# Nanobody design review: a Pseudomonadota DNA repair protein

The target is a DNA repair protein from Pseudomonadota, possibly a single domain: MNNVIEINGEKAVIAFDPEIQMLRGEFVGLNGGADFYAESVHALIEEGSKSLTVYLEMCREKGIEPRRKFSGRFNVRLDPDDHAAAVIAAAAAGKSLNEWIVRAIREAAE

Starting nanobody, numbered sequentially: QVQLQESGGGLVQTGGSLRLSCKASGRTFSDYYVAWSRQAPGKQREFVASISDIDGPTYYSGSVKGRFTVSRDNAKETVYLQMNDLKPEDSAVYYCAALAYVVSGFRYGYSRYWGRGTQVTVSS

Here is the predicted structure of the unmutated complex.
């Protein structure tokens, strides 16, 4: 993933917003969120740092956990053909479907 | 809470001029990055011009540079788009957008707000 950056220890996804000609960022993995915008990468990091600081201070003041927790369990909805293809690929690799999917996710996210 | 409204559109002949206005309600407008964008039928919305917050610069797409001027009147809380030497290719719905800092529940940071748009039609 080439559009993920880290700001003060938190990951953010960035993209170009062509409709208003700005760079846009959004933190991932927080219980709240905000977009931050700037005209350059350097300024975007500064705006993200400010937004994060305000968010974390609010969380501390209200006694709120700022970060999402992930159980490692979730459900997916697949096209039946994709589901069948995954079952076949896992079997051919000598893996359970779960094990095969875990590896596929790791490789895609790296 | 920010609500935007464009005005000033209409029908104009090639070579003519129009001035669009963008006003916001609910919060002061003087500190916002404001962009003008436009959308012609069957096309994607495209950037036209922008004016940054306090003392910030203006920017223009290549297709409008030299013909359009964006400006801000802080006393009236209004951003203008002066469009000169209009061409049929400039026909579109023109939208203003503003980036406003928002604190609402657990949302912090800038959010993008669009107006409803105003139609500009340039006849041959």
């Amino acid at each position: 993933m080439n559009n993920v950056i880290e700001i003060n220890g938190e990951k953010a996804v960035i993209a170009f917003d062509p409709e208003i000609q700005m760079l846009r960022g959004e933190f991932v993995g927080l219980n709240g969120g905000a977009d931050f915008y700037a005209e350059s990468v350097h300024a975007l990091i500064e705006e993200g740092s400010k937004s994060l600081t305000v968010y974390l201070e609010m969380c501390r003041e209200k006694g709120i956990e700022p970060r999402r927790k992930f159980s490692g369990r979730f459900n997916v909805r697949l096209d039946p053909d994709d589901h069948a293809a995954a079952v076949i690929a896992a079997a051919a690799a000598g893996k359970s479907l779960n094990e095969w999917i875990v590896r596929a996710i790791r490789e895609a996210a790296e | 809470q920010v609500q935007l409204q464009e005005s000033g559109g209409g029908l104009v002949q090639t070579g003519g001029s129009l001035r669009l206005s963008c006003k916001a309600s609910g919060r002061t407008f003087s500190d916002y990055y404001v962009a003008w964008s436009r959308q012609a039928p069957g096309k994607q919305r495209e950037f036209v011009a922008s004016i940054s917050d306090i003392d910030g610069p203006t920017y223009y797409s290549g297709s409008v540079k030299g013909r359009f001027t964006v400006s801000r009147d802080n006393a009236k809380e209004t951003v203008y788009l002066q469009m000169n030497d209009l061409k049929p290719e400039d026909s579109a719905v023109y939208y203003c957008a503003a980036l406003a800092y928002v604190v609402s529940g657990f949302r912090y940071g800038y959010s993008r707000y669009w107006g409803r748009g105003t139609q500009v039609t340039v006849s041959s």

All structures and binding effects here are computed, not measured.

## CDR3 along the target's strand and helix

The first candidate is G105D, at a CDR3 glycine that grazes target Met58. The modelled complex seems just as tightly bound, so the starting design remains the reference. Asp105 forms a salt bridge with target Lys62, perhaps too exposed to water to add much.

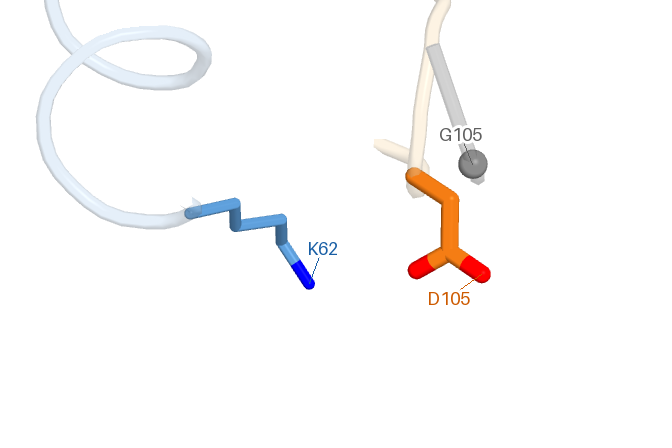
G105D beside target Lys62, with the old side chain gray, the new one orange and target residues blue. Throughout, dashed lines are the polar contacts of just the one model drawn; the description keeps to bonds found in a majority of the models.

Y108M/R112F replaces a tyrosine lying against target Val54, Tyr55 and Met58, and an arginine paired with target Asp17 and Glu19. Predicted affinity declines. No reliable pose emerges, and either the lost ring or the lost charge could be responsible.

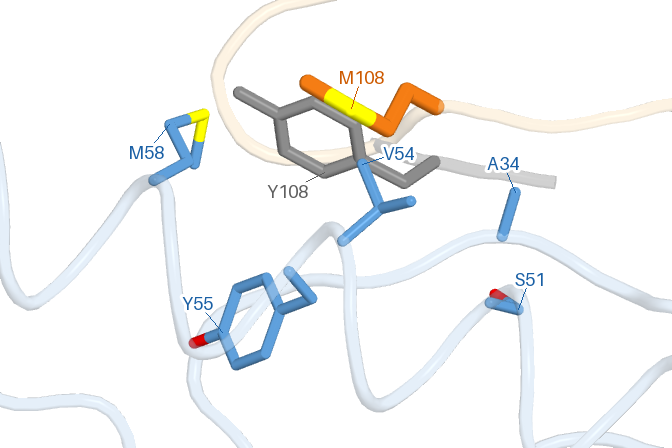
Y108M near target Val54, Tyr55 and Met58.

G109P alters a glycine that brushes target Asp35 and Ser51. Binding is tentatively predicted to weaken. The pose becomes uncertain; proline may force a backbone shape that suits this stretch of CDR3 poorly.

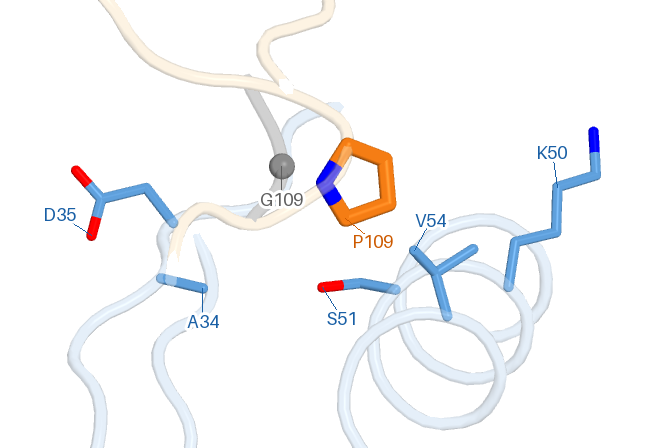
G109P near target Asp35 and Ser51.

Y110D swaps a tyrosine whose backbone hydrogen-bonds to that of target Asp35. The predicted complex seems looser and has no dependable pose. A carboxylate so near Asp35 is plausibly repelled.

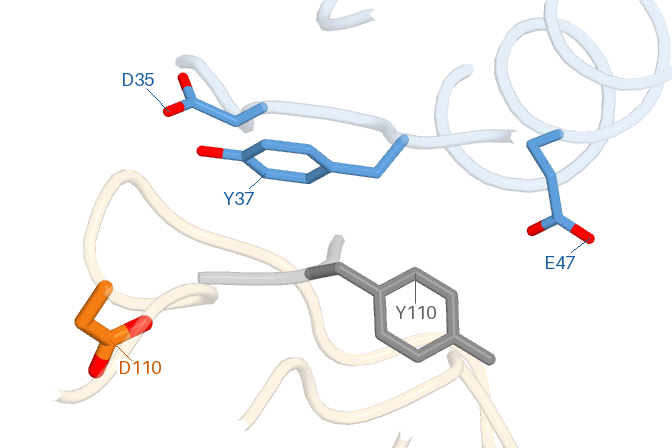
Y110D overlaid on the reference pose, near target Asp35 and Tyr37.

R107D reverses the charge of a residue salt-bridged to target Asp35. Computed affinity falls below the reference. The model cannot place the binder with confidence, probably because attraction has become repulsion.

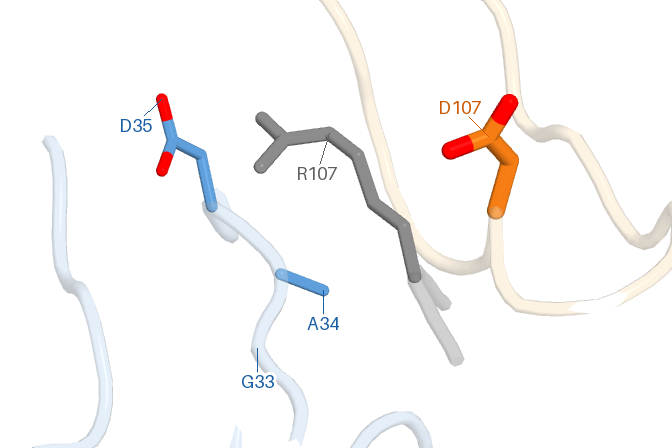
R107D overlaid on the reference pose, near target Gly33 and Asp35.

## CDR1 and CDR3 around target Met22 and Asp35

Y33Q/Y108F changes CDR1 Tyr33, which rests on target Met22 and hydrogen-bonds to the target's Ile20 backbone, along with the helix-facing Tyr108. Predicted binding appears reduced. With the pose unresolved, the loss of one ring cannot be separated from the loss of the other's hydroxyl.

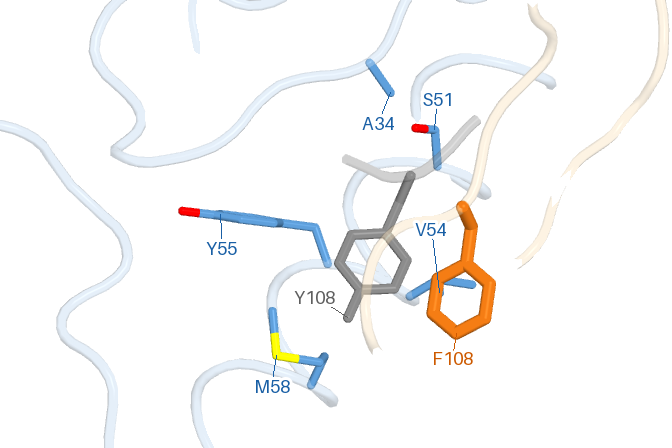
Y108F overlaid on the reference pose, near target Val54, Tyr55 and Met58.

L99P/Y108N pairs another Tyr108 swap with one at a CDR3 leucine nestled against target Ile20, Met22 and Tyr37. The modelled complex seems more loosely bound, and its geometry is unsettled. Both swaps remove nonpolar surface, and proline may also distort the loop's base.

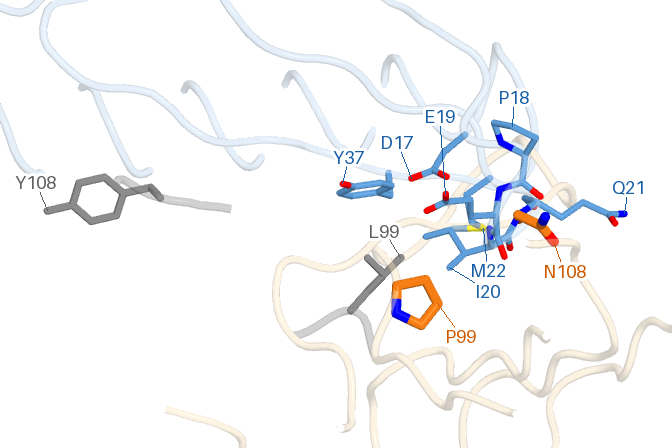
L99P/Y108N overlaid on the reference pose, with target Ile20, Met22 and Tyr37.

Y33H/Y101R revisits Tyr33, by target Met22, and changes a CDR3 tyrosine that skims target Val54. Predicted affinity improves, and this becomes the reference. His33 keeps the Met22 contact and hydrogen-bonds to target Glu39, while Arg101 engages target Asp35 through a salt bridge and a hydrogen bond to its backbone. Binder Arg107 also reaches target Glu26, though Tyr108 leaves target Met58. Both swaps plausibly suit this acidic surface, but neither is tested alone.

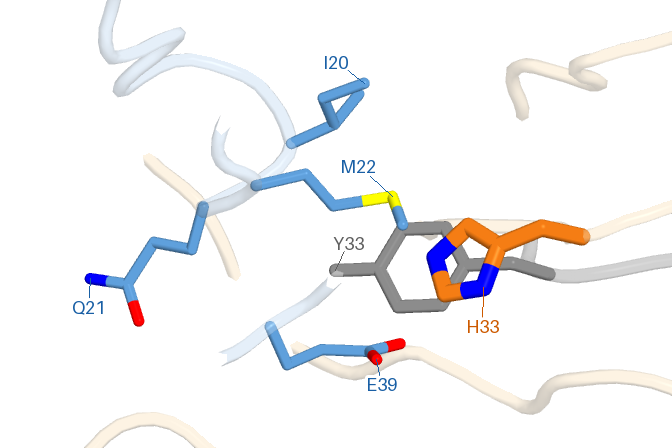
Y33H near target Ile20, Met22 and Glu39.

Y110T shrinks a tyrosine that now lies across target Asp35, Phe36 and Tyr37. Binding is tentatively predicted to be unchanged, and the reference stands. Threonine makes only light contact and the pose shifts, with binder Arg101 finding target Glu47 as Arg107 loses target Glu26. That rearrangement may offset the missing ring.

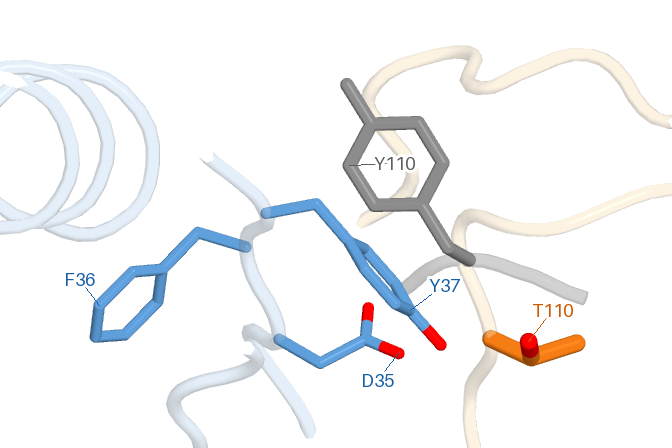
Y110T beside target Asp35, Phe36 and Tyr37.

## The helix-facing CDR3 tip and nearby charges

F106Y/Y108Q changes Phe106, which touches target Ile64, and Tyr108, now against target Ser51, Val54 and Tyr55. The predicted complex seems looser. Tyr106 keeps the contacts phenylalanine had, while Gln108 hydrogen-bonds to Ser51 but loses Tyr55. Poorer coverage of the helix at 108 is the likelier cause, though it is not isolated.

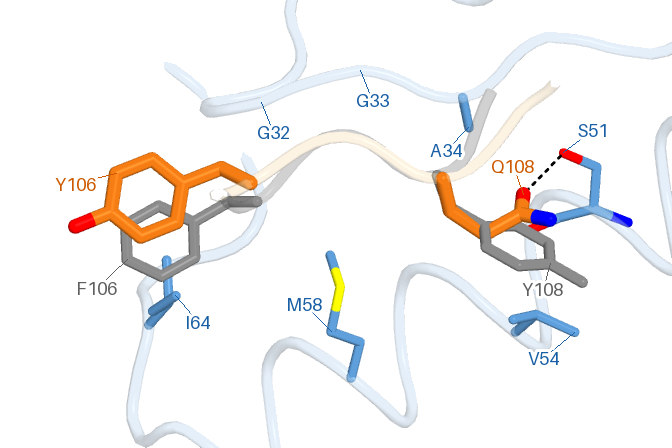
F106Y/Y108Q near target Ser51, Val54 and Ile64.

F106G removes the ring beside target Ile64 altogether. Computed affinity stays level with the reference, which is retained. Glycine only grazes the target and loses the backbone hydrogen bond to target Gly33, suggesting that phenylalanine contributes little here.

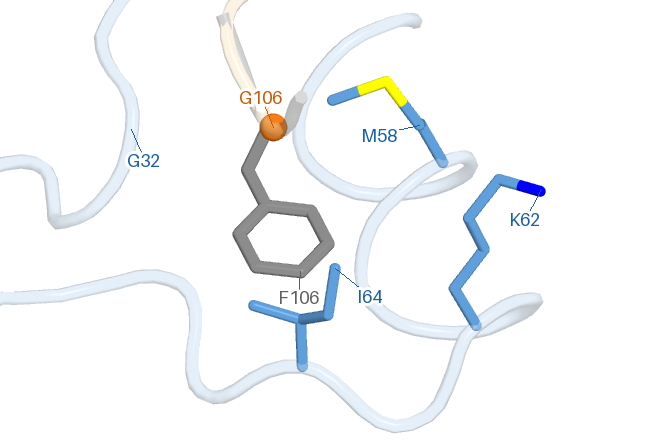
F106G near target Gly32, Met58 and Ile64.

F106M puts a flexible chain in place of the same ring. Predicted binding appears improved, making this the reference. Met106 keeps the backbone bond to target Gly33 and settles among target Met58, Cys59, Lys62 and Ile64, while binder Tyr108 regains Met58. Methionine probably bends into a recess that a rigid ring cannot fill.

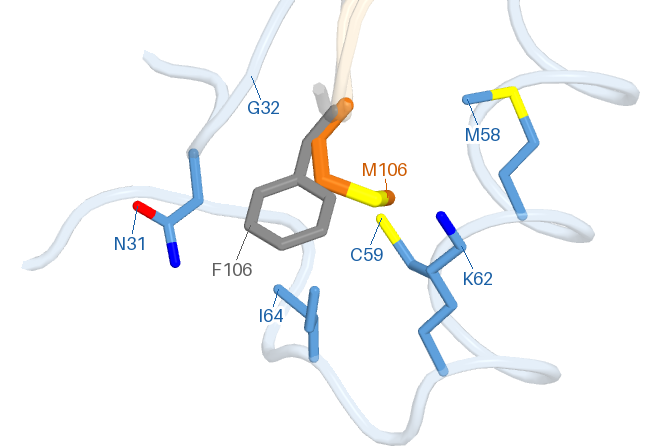
F106M among target Met58, Cys59, Lys62 and Ile64.

R112K changes the arginine that bridges target Asp17 and Glu19 and leans on target Ile20. The modelled complex seems more tightly bound, and the swap is carried forward. Lysine keeps the same partners, so the contacts do not explain the gain.

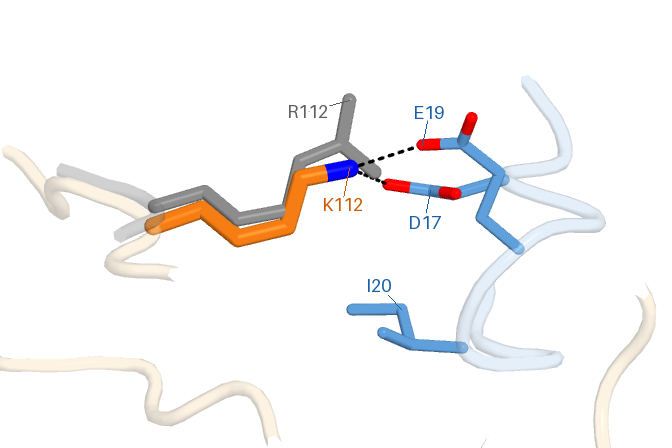
R112K beside target Asp17, Glu19 and Ile20.

R107S removes an arginine paired with target Glu26 and Asp35, though also close to target Arg24. Predicted affinity declines. Serine keeps only the contact with target Gly33, and binder Arg101 loses its own bridge to Asp35. Together with R107D, this suggests that positive charge is useful here.

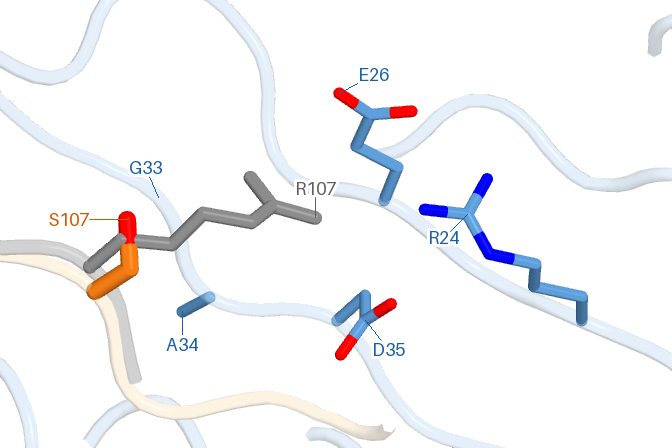
R107S near target Arg24, Glu26 and Asp35.

## CDR2 and the neighbouring loops

Y59S/Y108K replaces a CDR2 tyrosine resting on target Glu39, and Tyr108, against target Ser51, Val54 and Met58. Predicted binding appears sharply reduced. Ser59 makes no lasting contact, and binder His33 and Ser52 lose their hydrogen bonds to Glu39. Lys108 holds its backbone bonds but, on the helix, touches only Val54. Weakening both regions at once may explain the size of the drop.

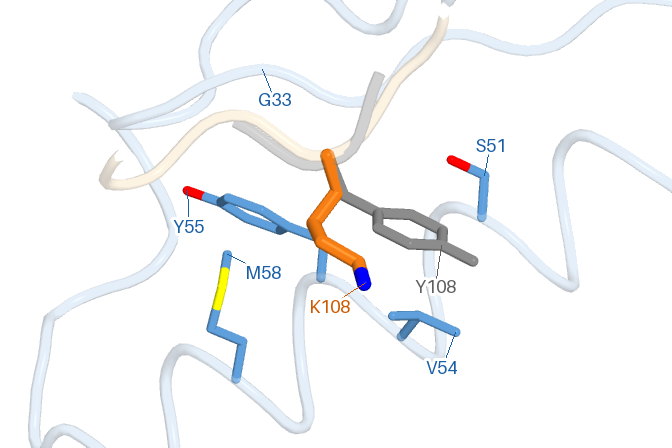
Y108K near target Ser51, Val54 and Met58.

Y59H/M106F changes the same CDR2 tyrosine by target Glu39 and the methionine in the recess. The computed complex seems looser. His59 hardly reaches Glu39, Phe106 packs only against target Ile64, and binder Arg101 lets go of target Asp35. The earlier comparison at 106 suggests that restoring phenylalanine accounts for at least part of this.

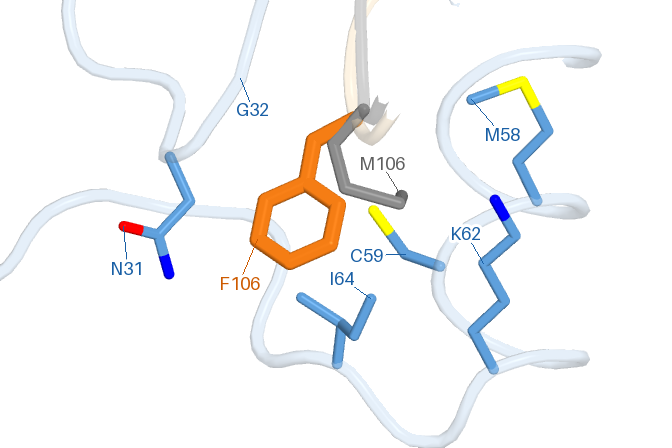
M106F near target Met58, Cys59, Lys62 and Ile64.

P57R swaps a CDR2 proline that has no steady contact with the target. Predicted affinity falls far below the reference. Arg57 gains a salt bridge with target Glu46, so the contacts do not account for the loss; proline may be holding CDR2 in shape.

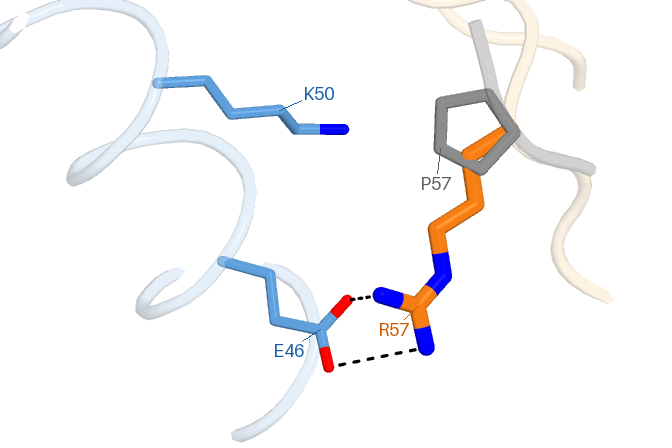
P57R near target Glu46 and Lys50, with the old binder overlaid on the new pose.

M106G strips away the side chain lying among target Met58, Cys59, Lys62 and Ile64. Binding is tentatively predicted to weaken. Glycine leaves the recess empty and loses the backbone bond to target Gly33, and binder Arg101 releases target Asp35. Glycine matches phenylalanine but trails methionine, which points to fit mattering more than bulk.

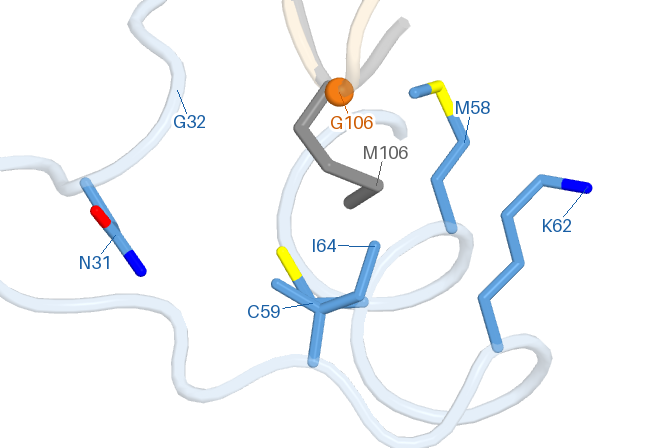
M106G near target Met58, Cys59, Lys62 and Ile64.

V34M/G109T combines a CDR1 valine that makes no stable target contact with the glycine brushing target Asp35. The modelled complex seems more tightly bound, and both swaps are kept. Met34 stays off the target, while Thr109 packs against target Ala34 and Asp35. Binder Arg107 loses its bridge to Asp35 but also its closeness to target Arg24. Threonine's packing is the visible gain, though an indirect effect of Met34 remains possible.

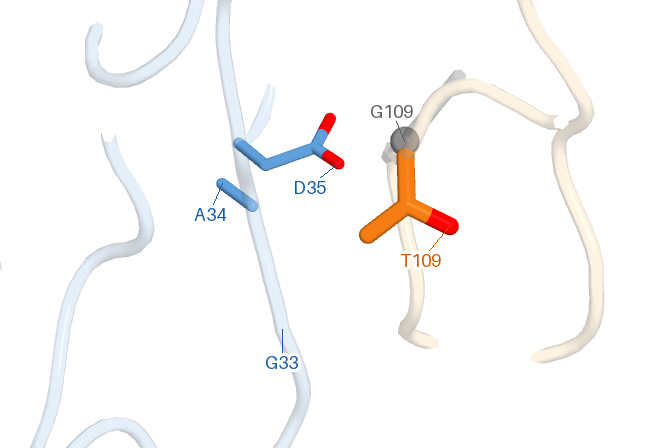
G109T beside target Gly33, Ala34 and Asp35.

## The interface as a whole

The best design carries Y33H/V34M/Y101R/F106M/G109T/R112K. It has a confidently modelled interface and is predicted to bind far better than the start.

Its sequence: QVQLQESGGGLVQTGGSLRLSCKASGRTFSDYHMAWSRQAPGKQREFVASISDIDGPTYYSGSVKGRFTVSRDNAKETVYLQMNDLKPEDSAVYYCAALARVVSGMRYTYSKYWGRGTQVTVSS

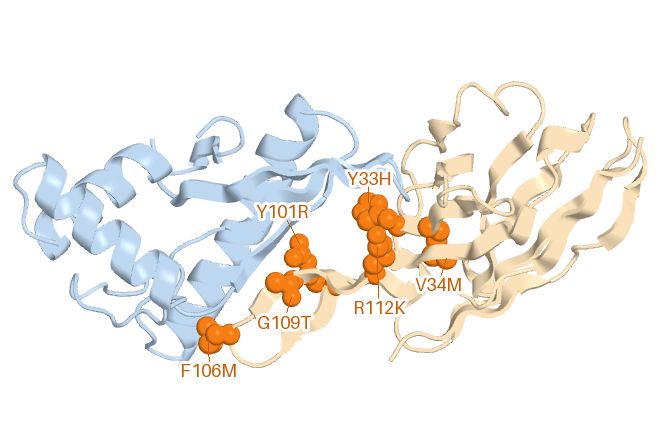
The final complex, target pale blue and binder pale orange, with changed side chains as orange spheres.

The predictions favor a CDR3 whose backbone pairs with target Gly33 and Asp35 while its side chains cover the nearby helix. They prefer flexible, nonpolar methionine at binder position 106, and tyrosine at 108, although every unfavorable swap at 108 comes with a second change. Threonine fits at 109, and 110 tolerates either tyrosine or threonine.

The target's acidic residues appear to want positive partners: Arg101 for Asp35, Arg107 for Glu26, and Lys112 for Asp17 and Glu19. Binder Ser52 and Tyr59 meet target Glu39. Binder Leu99 covers target Ile20 together with Ala35, Phe47 and Trp114, which are untested.

The predictions argue against aspartate at binder positions 107 and 110, proline at 109, and arginine in place of Pro57. A new salt bridge at the rim, as at 105 or 57, is not by itself enough to raise predicted affinity.